Researcher: The target is the alkyl hydroperoxide reductase subunit C/thiol specific antioxidant domain-containing protein from Roseivirga echinicomitans.

Target sequence: MFFEQKTNSSILNVKDSLESVDHKIRFDSLLRAHNELAILRINDSNCGLCIEVELEEILSFKTKLGTNQIAVFATFKSERNLKLMTNGLSGSGIPIFTIDYGELKLPVDEVNAPYYFTINSNHIVNHTFVPIRGIKPLNESYFNAISHVFSSQSK

Starting minibinder: MTPFDIAELLVEKAKEEGIKLSREDLIVAGNIAWLASIVQELYERGAKEDAKIAQEDVLKAAKEAIEMKEDKDVKKLMFERLEEIKELLDAQN

Here is the predicted structure of the unmutated complex.
């Protein structure tokens, strides 16, 4: 059984009050505006180099999407460490939401690595993807495929 | 038959042939299966031009990822599954 298959169709319980770390964006408002979002999920137990790679890659992903249909969900014990780790996203327009420990529990969490998924307005998780550092063609293909999914929704 | 049924066939074939699959091998197989599922989703929505472009991109990326592997037996099994995925996607076009 593949973790992605087990993770998809999960319903994610996200607080009504969830707000980005810079206090500029509410998650419910962002989801309502776009109907579906691509999420990079990071956790402070993940490999730090792996997190850094994906935070760089998410900037490229935002460019391919052409919209603000992208966010980061982060679970870090230290707000200071989260700010330091995500400093490269400052000014990018990519919102970062803090998820409390234990609040987000998906089967894919067992890989203990950064991963992507989409979440729709019904809070249903889909399109789960675990990037492997050094296998860039699959990461790029995922970004392209999701951009096609989002583009097909607006047609 | 779904792309994940084909990914499960990888596991079954590896077991039958005494070939060990690493954790990375399983993650790569799952990623390829999910990319293929996204292409199927595009076809099912009637977004055929998006689906065709995505399919070409997915199959190329999958081939490149499999070619990077060192174990010849694993590569052979994974290329066989990729051909099955290609046939599955071609049938939806």
């Amino acid at each position: 059984m593949f973790f992605e298959q087990k993770t998809n169709s999960s319903i994610l319980n996200v607080k009504d009050s969830l707000e980005s770390v810079d206090h500029k964006i509410r998650f419910d408002s962002l989801l309502r505006a776009h109907n579906e979002l691509a999420i990079l999920r990071i956790n402070d137990s993940n490999c730090g180099l792996c997190i850094e790679v994906e935070l760089e890659e998410i900037l490229s992903f935002k460019t391919k999407l052409g919209t603000n249909q992208i966010a980061v969900f982060a679970t870090f014990k230290s707000e200071r460490n989260l700010k330091l780790m995500t400093n490269g996203l400052s000014g990018s327009g990519i919102p970062i939401f803090t998820i409390d420990y234990g609040e987000l529990k998906l089967p894919v969490d067992e890989v203990n690595a950064p991963y992507y998924f989409t979440i729709n307005s019904n809070h249903i998780v889909n399109h789960t993807f675990v990037p492997i550092r050094g296998i860039k063609p699959l990461n790029e293909s995922y970004f392209n495929a999701i951009s096609h999914v989002f583009s097909s929704q607006s047609k | 038959m779904t792309p994940f049924d084909i990914a499960e066939l990888l596991v079954e074939k590896a077991k039958e042939e005494g070939i060990k699959l690493s954790r990375e091998d399983l993650i790569v197989a799952g990623n390829i299966a999910w990319l293929a599922s996204i292409v199927q989703e595009l076809y099912e929505r009637g977004a055929k031009e998006d689906a065709k472009i995505a399919q070409e991109d997915v199959l190329k990326a999958a081939k490149e990822a499999i070619e990077m592997k060192e174990d010849k037996d694993v590569k052979k099994l994974m290329f066989e599954r990729l051909e099955e995925i290609k046939e599955l996607l071609d049938a939806q076009n």

Modeller: Everything said here about structures and binding comes from computed predictions, not from measurements.

Researcher: The first trial is A7->L, in the binder's first helix. How does it fare?

Modeller: It ranks higher, and L7 joins the baseline. A7 rests against target F2, whereas the larger leucine keeps no consistent contact with the target. Binder L35 gains target L138, while binder E8 and W34 lose target F2 and N8, respectively. These contacts don't readily explain the gain.

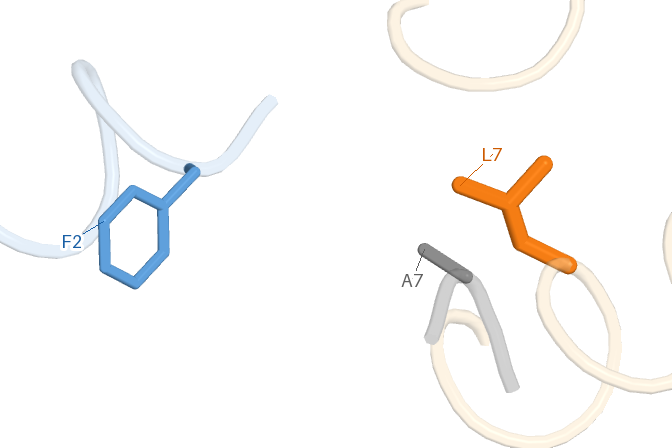
A7->L near target F2, with the old side chain in gray, the new one in orange and target residues in blue. In every panel, a dashed line is a polar contact in that particular model; the text counts only contacts that most of the models share.

Researcher: What about D57->Q with A65->L, both in helix 3?

Modeller: The pair ranks far lower and is dropped. D57 hydrogen-bonds to target S141 and N144; the longer, neutral glutamine still bonds to both, though to S141 through a backbone bond. L65 adds target I135 to alanine's contact with L138, but binder A61 and E64 lose target L138 and P137. Extra bulk may push the helix out of place, though either mutation could be responsible.

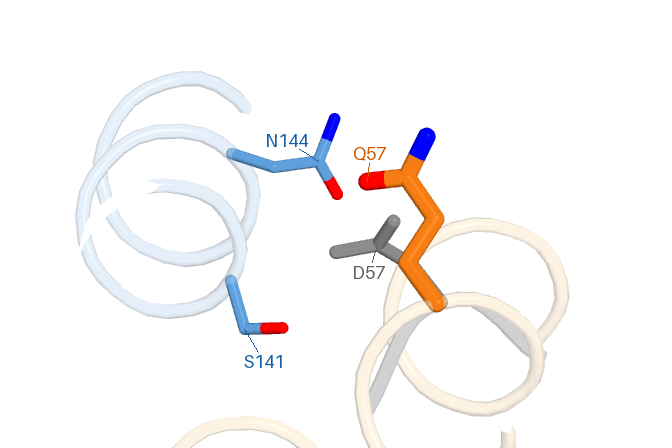
D57->Q with target S141 and N144.

Researcher: And E41->N in helix 2, together with A54->S in helix 3?

Modeller: That ranks far lower too, so the baseline stands. E41 hydrogen-bonds to target H127 and A54 lies against target H148; neither replacement holds a steady contact, and other contacts along helix 2 shift. Asparagine may be too short to reach, and serine too polar for a snug spot, but their effects can't be separated.

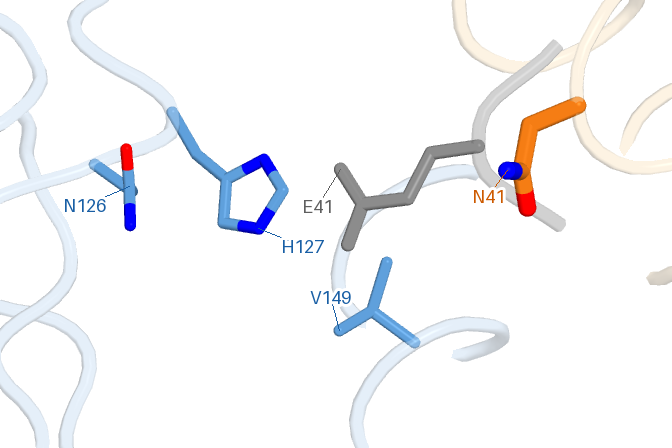
E41->N with target N126, H127 and V149.

Researcher: What does R45->K do in helix 2?

Modeller: The ranking is essentially unchanged, and arginine stays. Its hydrogen bond to target S152 gives way to a glancing lysine contact with V149, and binder D57 stops packing against target S141. The bond to S152 seems dispensable.

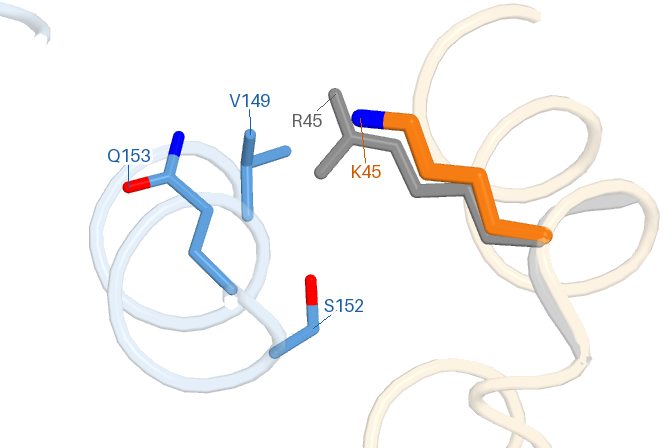
R45->K with target V149, S152 and Q153.

Researcher: Suppose helix 2 takes both L26->I and W34->T.

Modeller: This design ranks higher, and both mutations enter the baseline. W34 lies against target E4 and Q5; the much smaller threonine instead meets H127 and hydrogen-bonds to the backbone of T128. I26 reaches target F2, which L26 doesn't reliably do. Binder F4, E8 and I27 gain target E4, F2 and V111, respectively, while binder L35 loses target L138. Removing the bulky ring may let the helix settle against the target's loop, but the credit belongs to the pair.

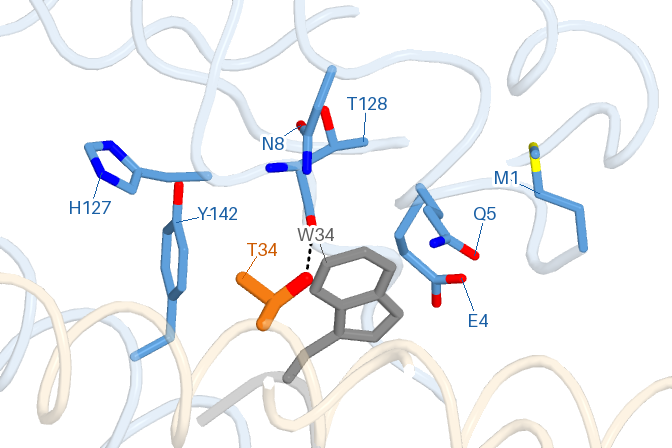
W34->T with target M1, E4, Q5, N8, H127, T128 and Y142.

Researcher: How about E8->Y in helix 1 with R23->V in helix 2?

Modeller: They rank about level with the baseline and aren't kept. Tyrosine lies on target M1, where glutamate touches F2. Valine can't make arginine's hydrogen bond to the backbone of target E110, while binder R45 gains one to the backbone of target V149. The exchanges bring no net benefit.

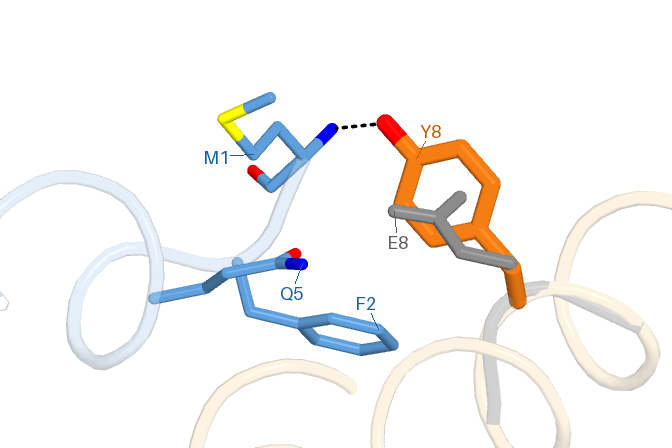
E8->Y with target M1, F2 and Q5.

Researcher: Next, N31->L in helix 2 and A62->M in helix 3?

Modeller: The result ranks lower, so neither is adopted. N31 hydrogen-bonds to the backbone of target V130 and has a backbone bond with E4. Leucine loses both, though it extends the packing on F129 and V130 to I132 and L138. Binder 62 only grazes target L138 as either residue. Covering a backbone polar group without a partner plausibly costs more than the added nonpolar contact returns, but the methionine may contribute too.

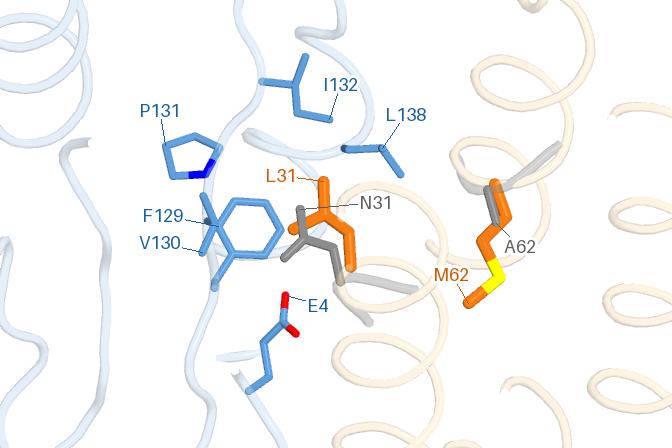
N31->L and A62->M with target E4, F129, V130, P131, I132 and L138.

Researcher: What happens with F4->W in helix 1?

Modeller: It ranks neither higher nor lower, and phenylalanine remains. Both aromatic side chains lie against target F2, E4 and Q5, so the larger ring finds no new partner. Binder E8 slips off target F2.

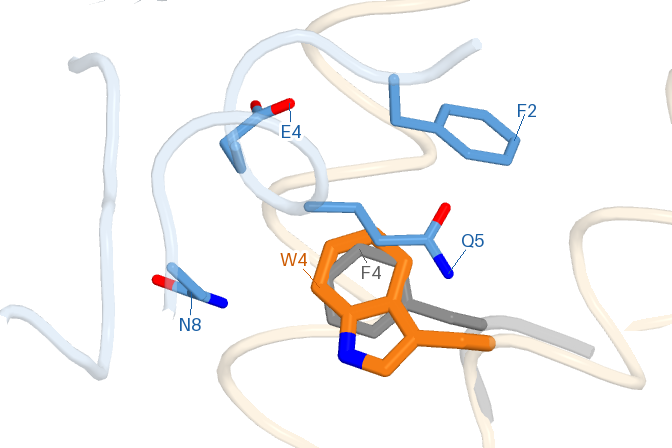
F4->W with target F2, E4, Q5 and N8.

Researcher: And I38->L, in helix 2?

Modeller: Another tie, so I38 stays. Leucine keeps isoleucine's contacts with target H127, Y142 and A145 and adds I146 and V149. Covering more of this largely nonpolar patch brings no predicted advantage.

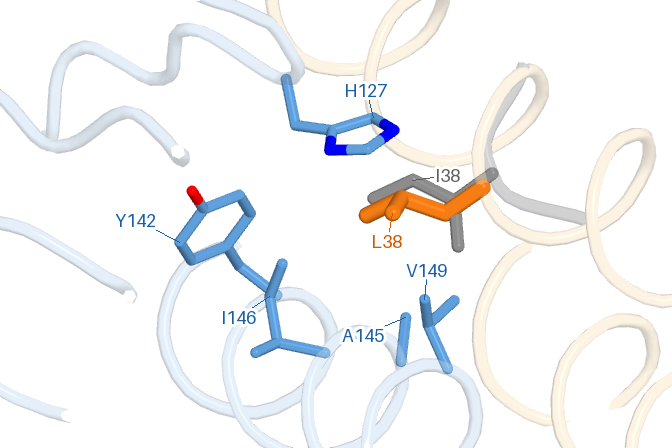
I38->L with target H127, Y142, A145, I146 and V149.

Researcher: Where does R23->A with D50->E, in helices 2 and 3, land?

Modeller: About where the baseline is, so it isn't carried forward. Alanine gives up the bond to target E110's backbone. The longer E50 retains the salt bridge to target K155 and the packing on H148, but not the hydrogen bond to that histidine; binder A54 also loses target H148. Either acid seems adequate beside the lysine.

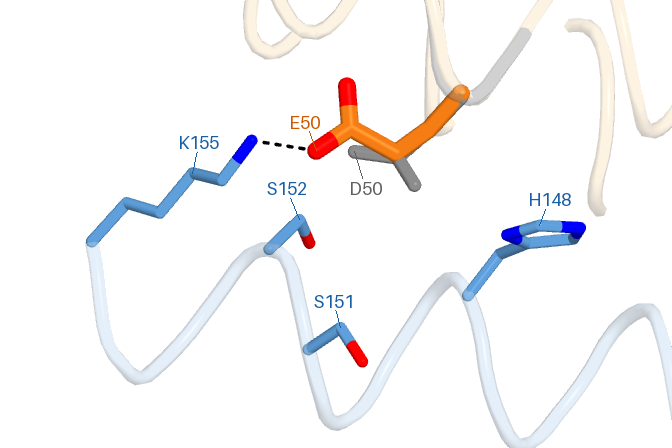
D50->E with target H148, S151, S152 and K155.

Researcher: What about I53->L in helix 3?

Modeller: The ranking holds steady, and I53 is retained. Both isomers lean on target H148, suggesting that the position of the branch matters little to this contact.

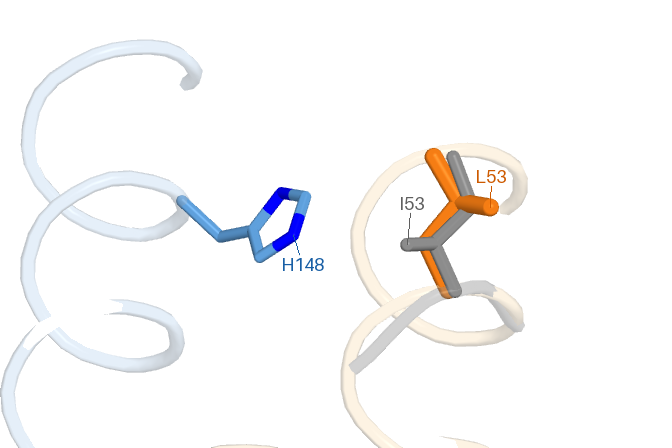
I53->L with target H148.

Researcher: How does I38->S compare?

Modeller: It ranks about the same, leaving the baseline as it is. The small, polar serine only brushes target H127, A145, I146 and V149, and no longer reaches Y142. Binder L35 also loses target F129. The contacts don't explain this tolerance, but with leucine level too, the ranking appears insensitive to how fully position 38 is filled.

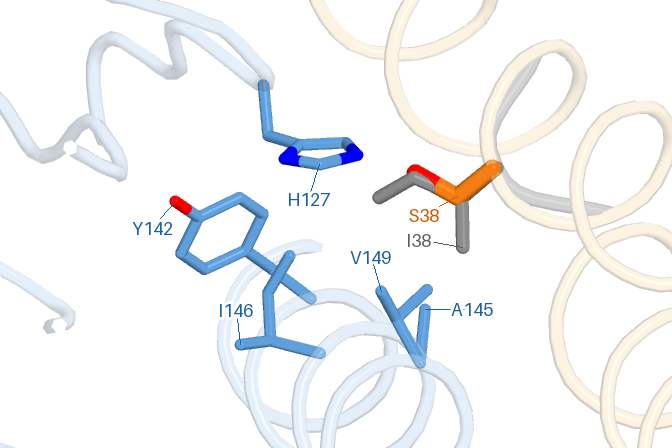
I38->S with target H127, Y142, A145, I146 and V149.

Researcher: And I27->V in helix 2?

Modeller: There is no real change in rank, so isoleucine stays. One carbon smaller, valine keeps target V130 and I132 but lets go of V111, a contact that looks optional.

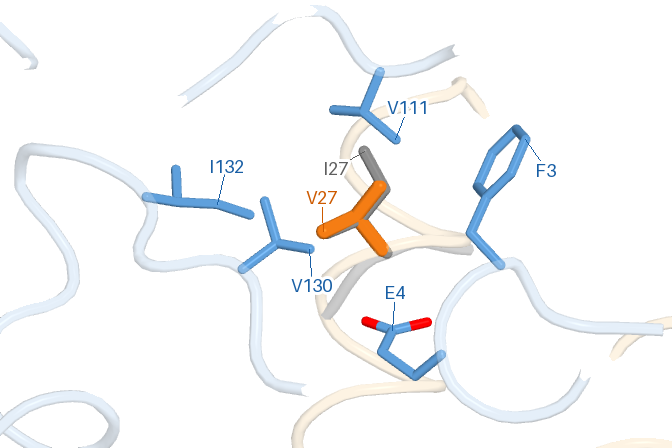
I27->V with target F3, E4, V111, V130 and I132.

Researcher: What if L7->A, restoring the original residue, comes with A29->L in helix 2?

Modeller: That ranks on a par with the baseline and isn't taken up. In the current baseline both L7 and A29 touch target F2, as do their replacements, while binder E8 loses it. Leucine at 29 might compensate for the smaller residue at 7, or L7 may matter less in this background.

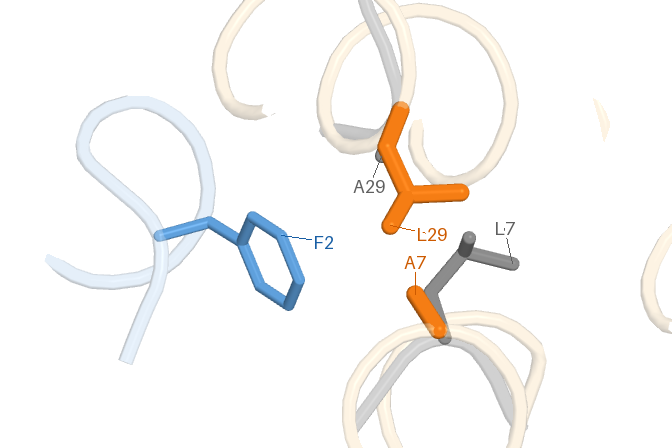
L7->A and A29->L with target F2.

Researcher: How do V11->M in helix 1 and I27->N do together?

Modeller: They leave the rank much as it is, and neither is kept. Methionine reaches firmly onto target F2, which valine only skims. The polar N27 holds target I132 but loses V111 and V130. Binder N31 loses its bond with target E4 and its packing on V130, while gaining L138. Gains and losses may cancel here.

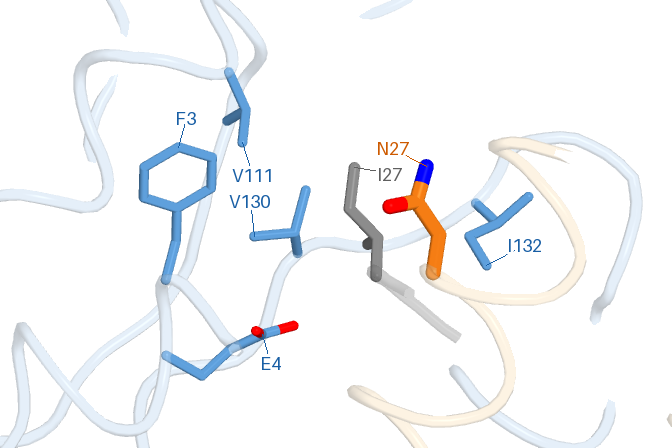
I27->N with target F3, E4, V111, V130 and I132.

Researcher: What does R23->H do alone?

Modeller: It ranks level, and R23 remains. Histidine makes only light contact with target F3 and V111, losing the bond to E110's backbone. This agrees with the valine and alanine trials: the predictions don't appear to depend on that bond.

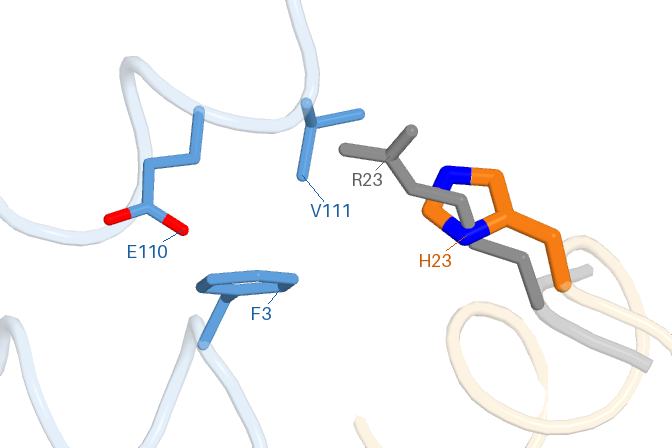
R23->H with target F3, E110 and V111.

Researcher: And L7->N with E8->D, side by side in helix 1?

Modeller: The ranking scarcely moves, so the baseline is unchanged. N7 still lies against target F2, while the shorter D8 just grazes it. Binder F4 loses target F2 and E4, and binder I27 gains target F3. This edge of the interface seems forgiving, even of a polar residue at 7.

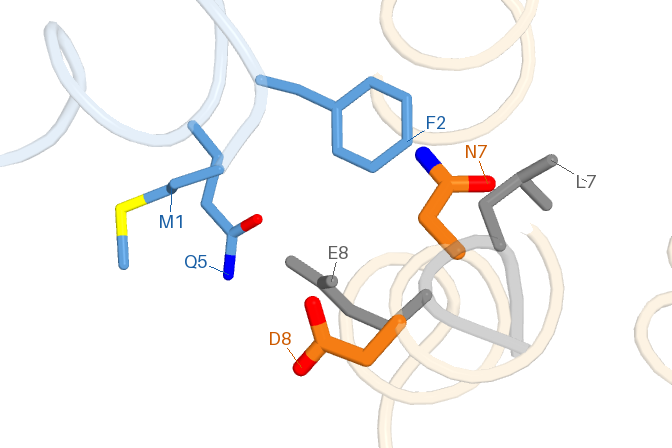
E8->D and L7->N with target M1, F2 and Q5.

Researcher: What does R45->K give on the present baseline?

Modeller: Again it ranks about the same, and arginine is kept. This time lysine preserves the hydrogen bond to target S152. Since it ties with or without that bond, either long, basic side chain appears to serve.

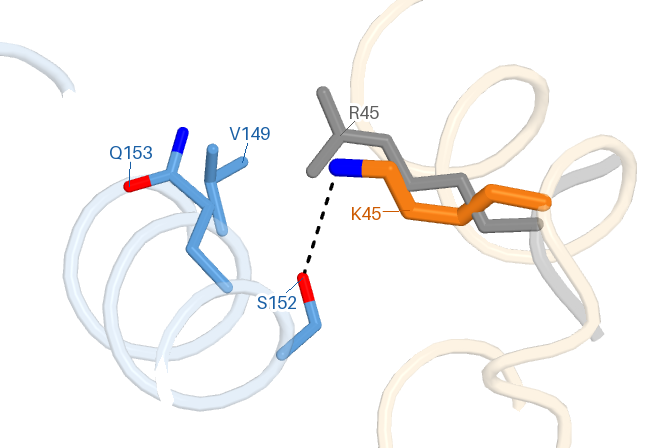
R45->K with target V149, S152 and Q153.

Researcher: Which design is best overall?

Modeller: The one carrying A7->L, L26->I and W34->T. It ranks far higher than the start, and its interface is predicted with confidence.

Final sequence: MTPFDILELLVEKAKEEGIKLSREDIIVAGNIATLASIVQELYERGAKEDAKIAQEDVLKAAKEAIEMKEDKDVKKLMFERLEEIKELLDAQN

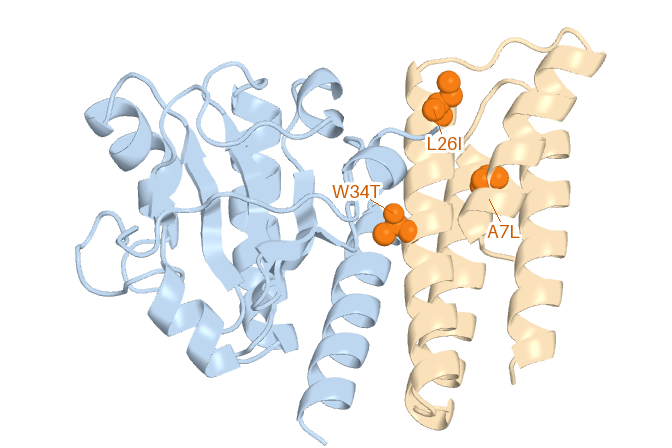
The whole final complex, with the target in pale blue, the binder in pale orange and the side chains that differ from the start as orange spheres.

Researcher: So what does this target want from a binder?

Modeller: The predictions favor a helix lying along the target's H127 to I132 loop, with small polar side chains bonding to its backbone: binder N31 to target V130, and binder T34 to target T128. Binder E41 supplies an acid long enough to reach target H127. Nonpolar residues sit around these, with binder I32 on target L138, binder L35 on target F129 and Y142, and binder L42 on target H148 and V149, though none of those is varied here.

On helix 3, the favored design keeps the short acid D57 against target S141 and N144, alanines at binder 54 and 65 against target H148 and L138, and an acid at binder 50 for target K155. Helix 1 and binder I26 gather around target F2, where varied side chains fit. Binder positions 23, 27, 38, 45 and 53 also accept the substitutions tried.

The predictions argue against enlarging 57 and 65 together, shortening 41 while making 54 polar, and pairing leucine at 31 with methionine at 62. They also prefer threonine to tryptophan at 34, alongside I26. These lessons all come from paired mutations, so single positions remain uncertain, but they suggest preserving close fit and well-placed hydrogen bonds before adding hydrophobic bulk.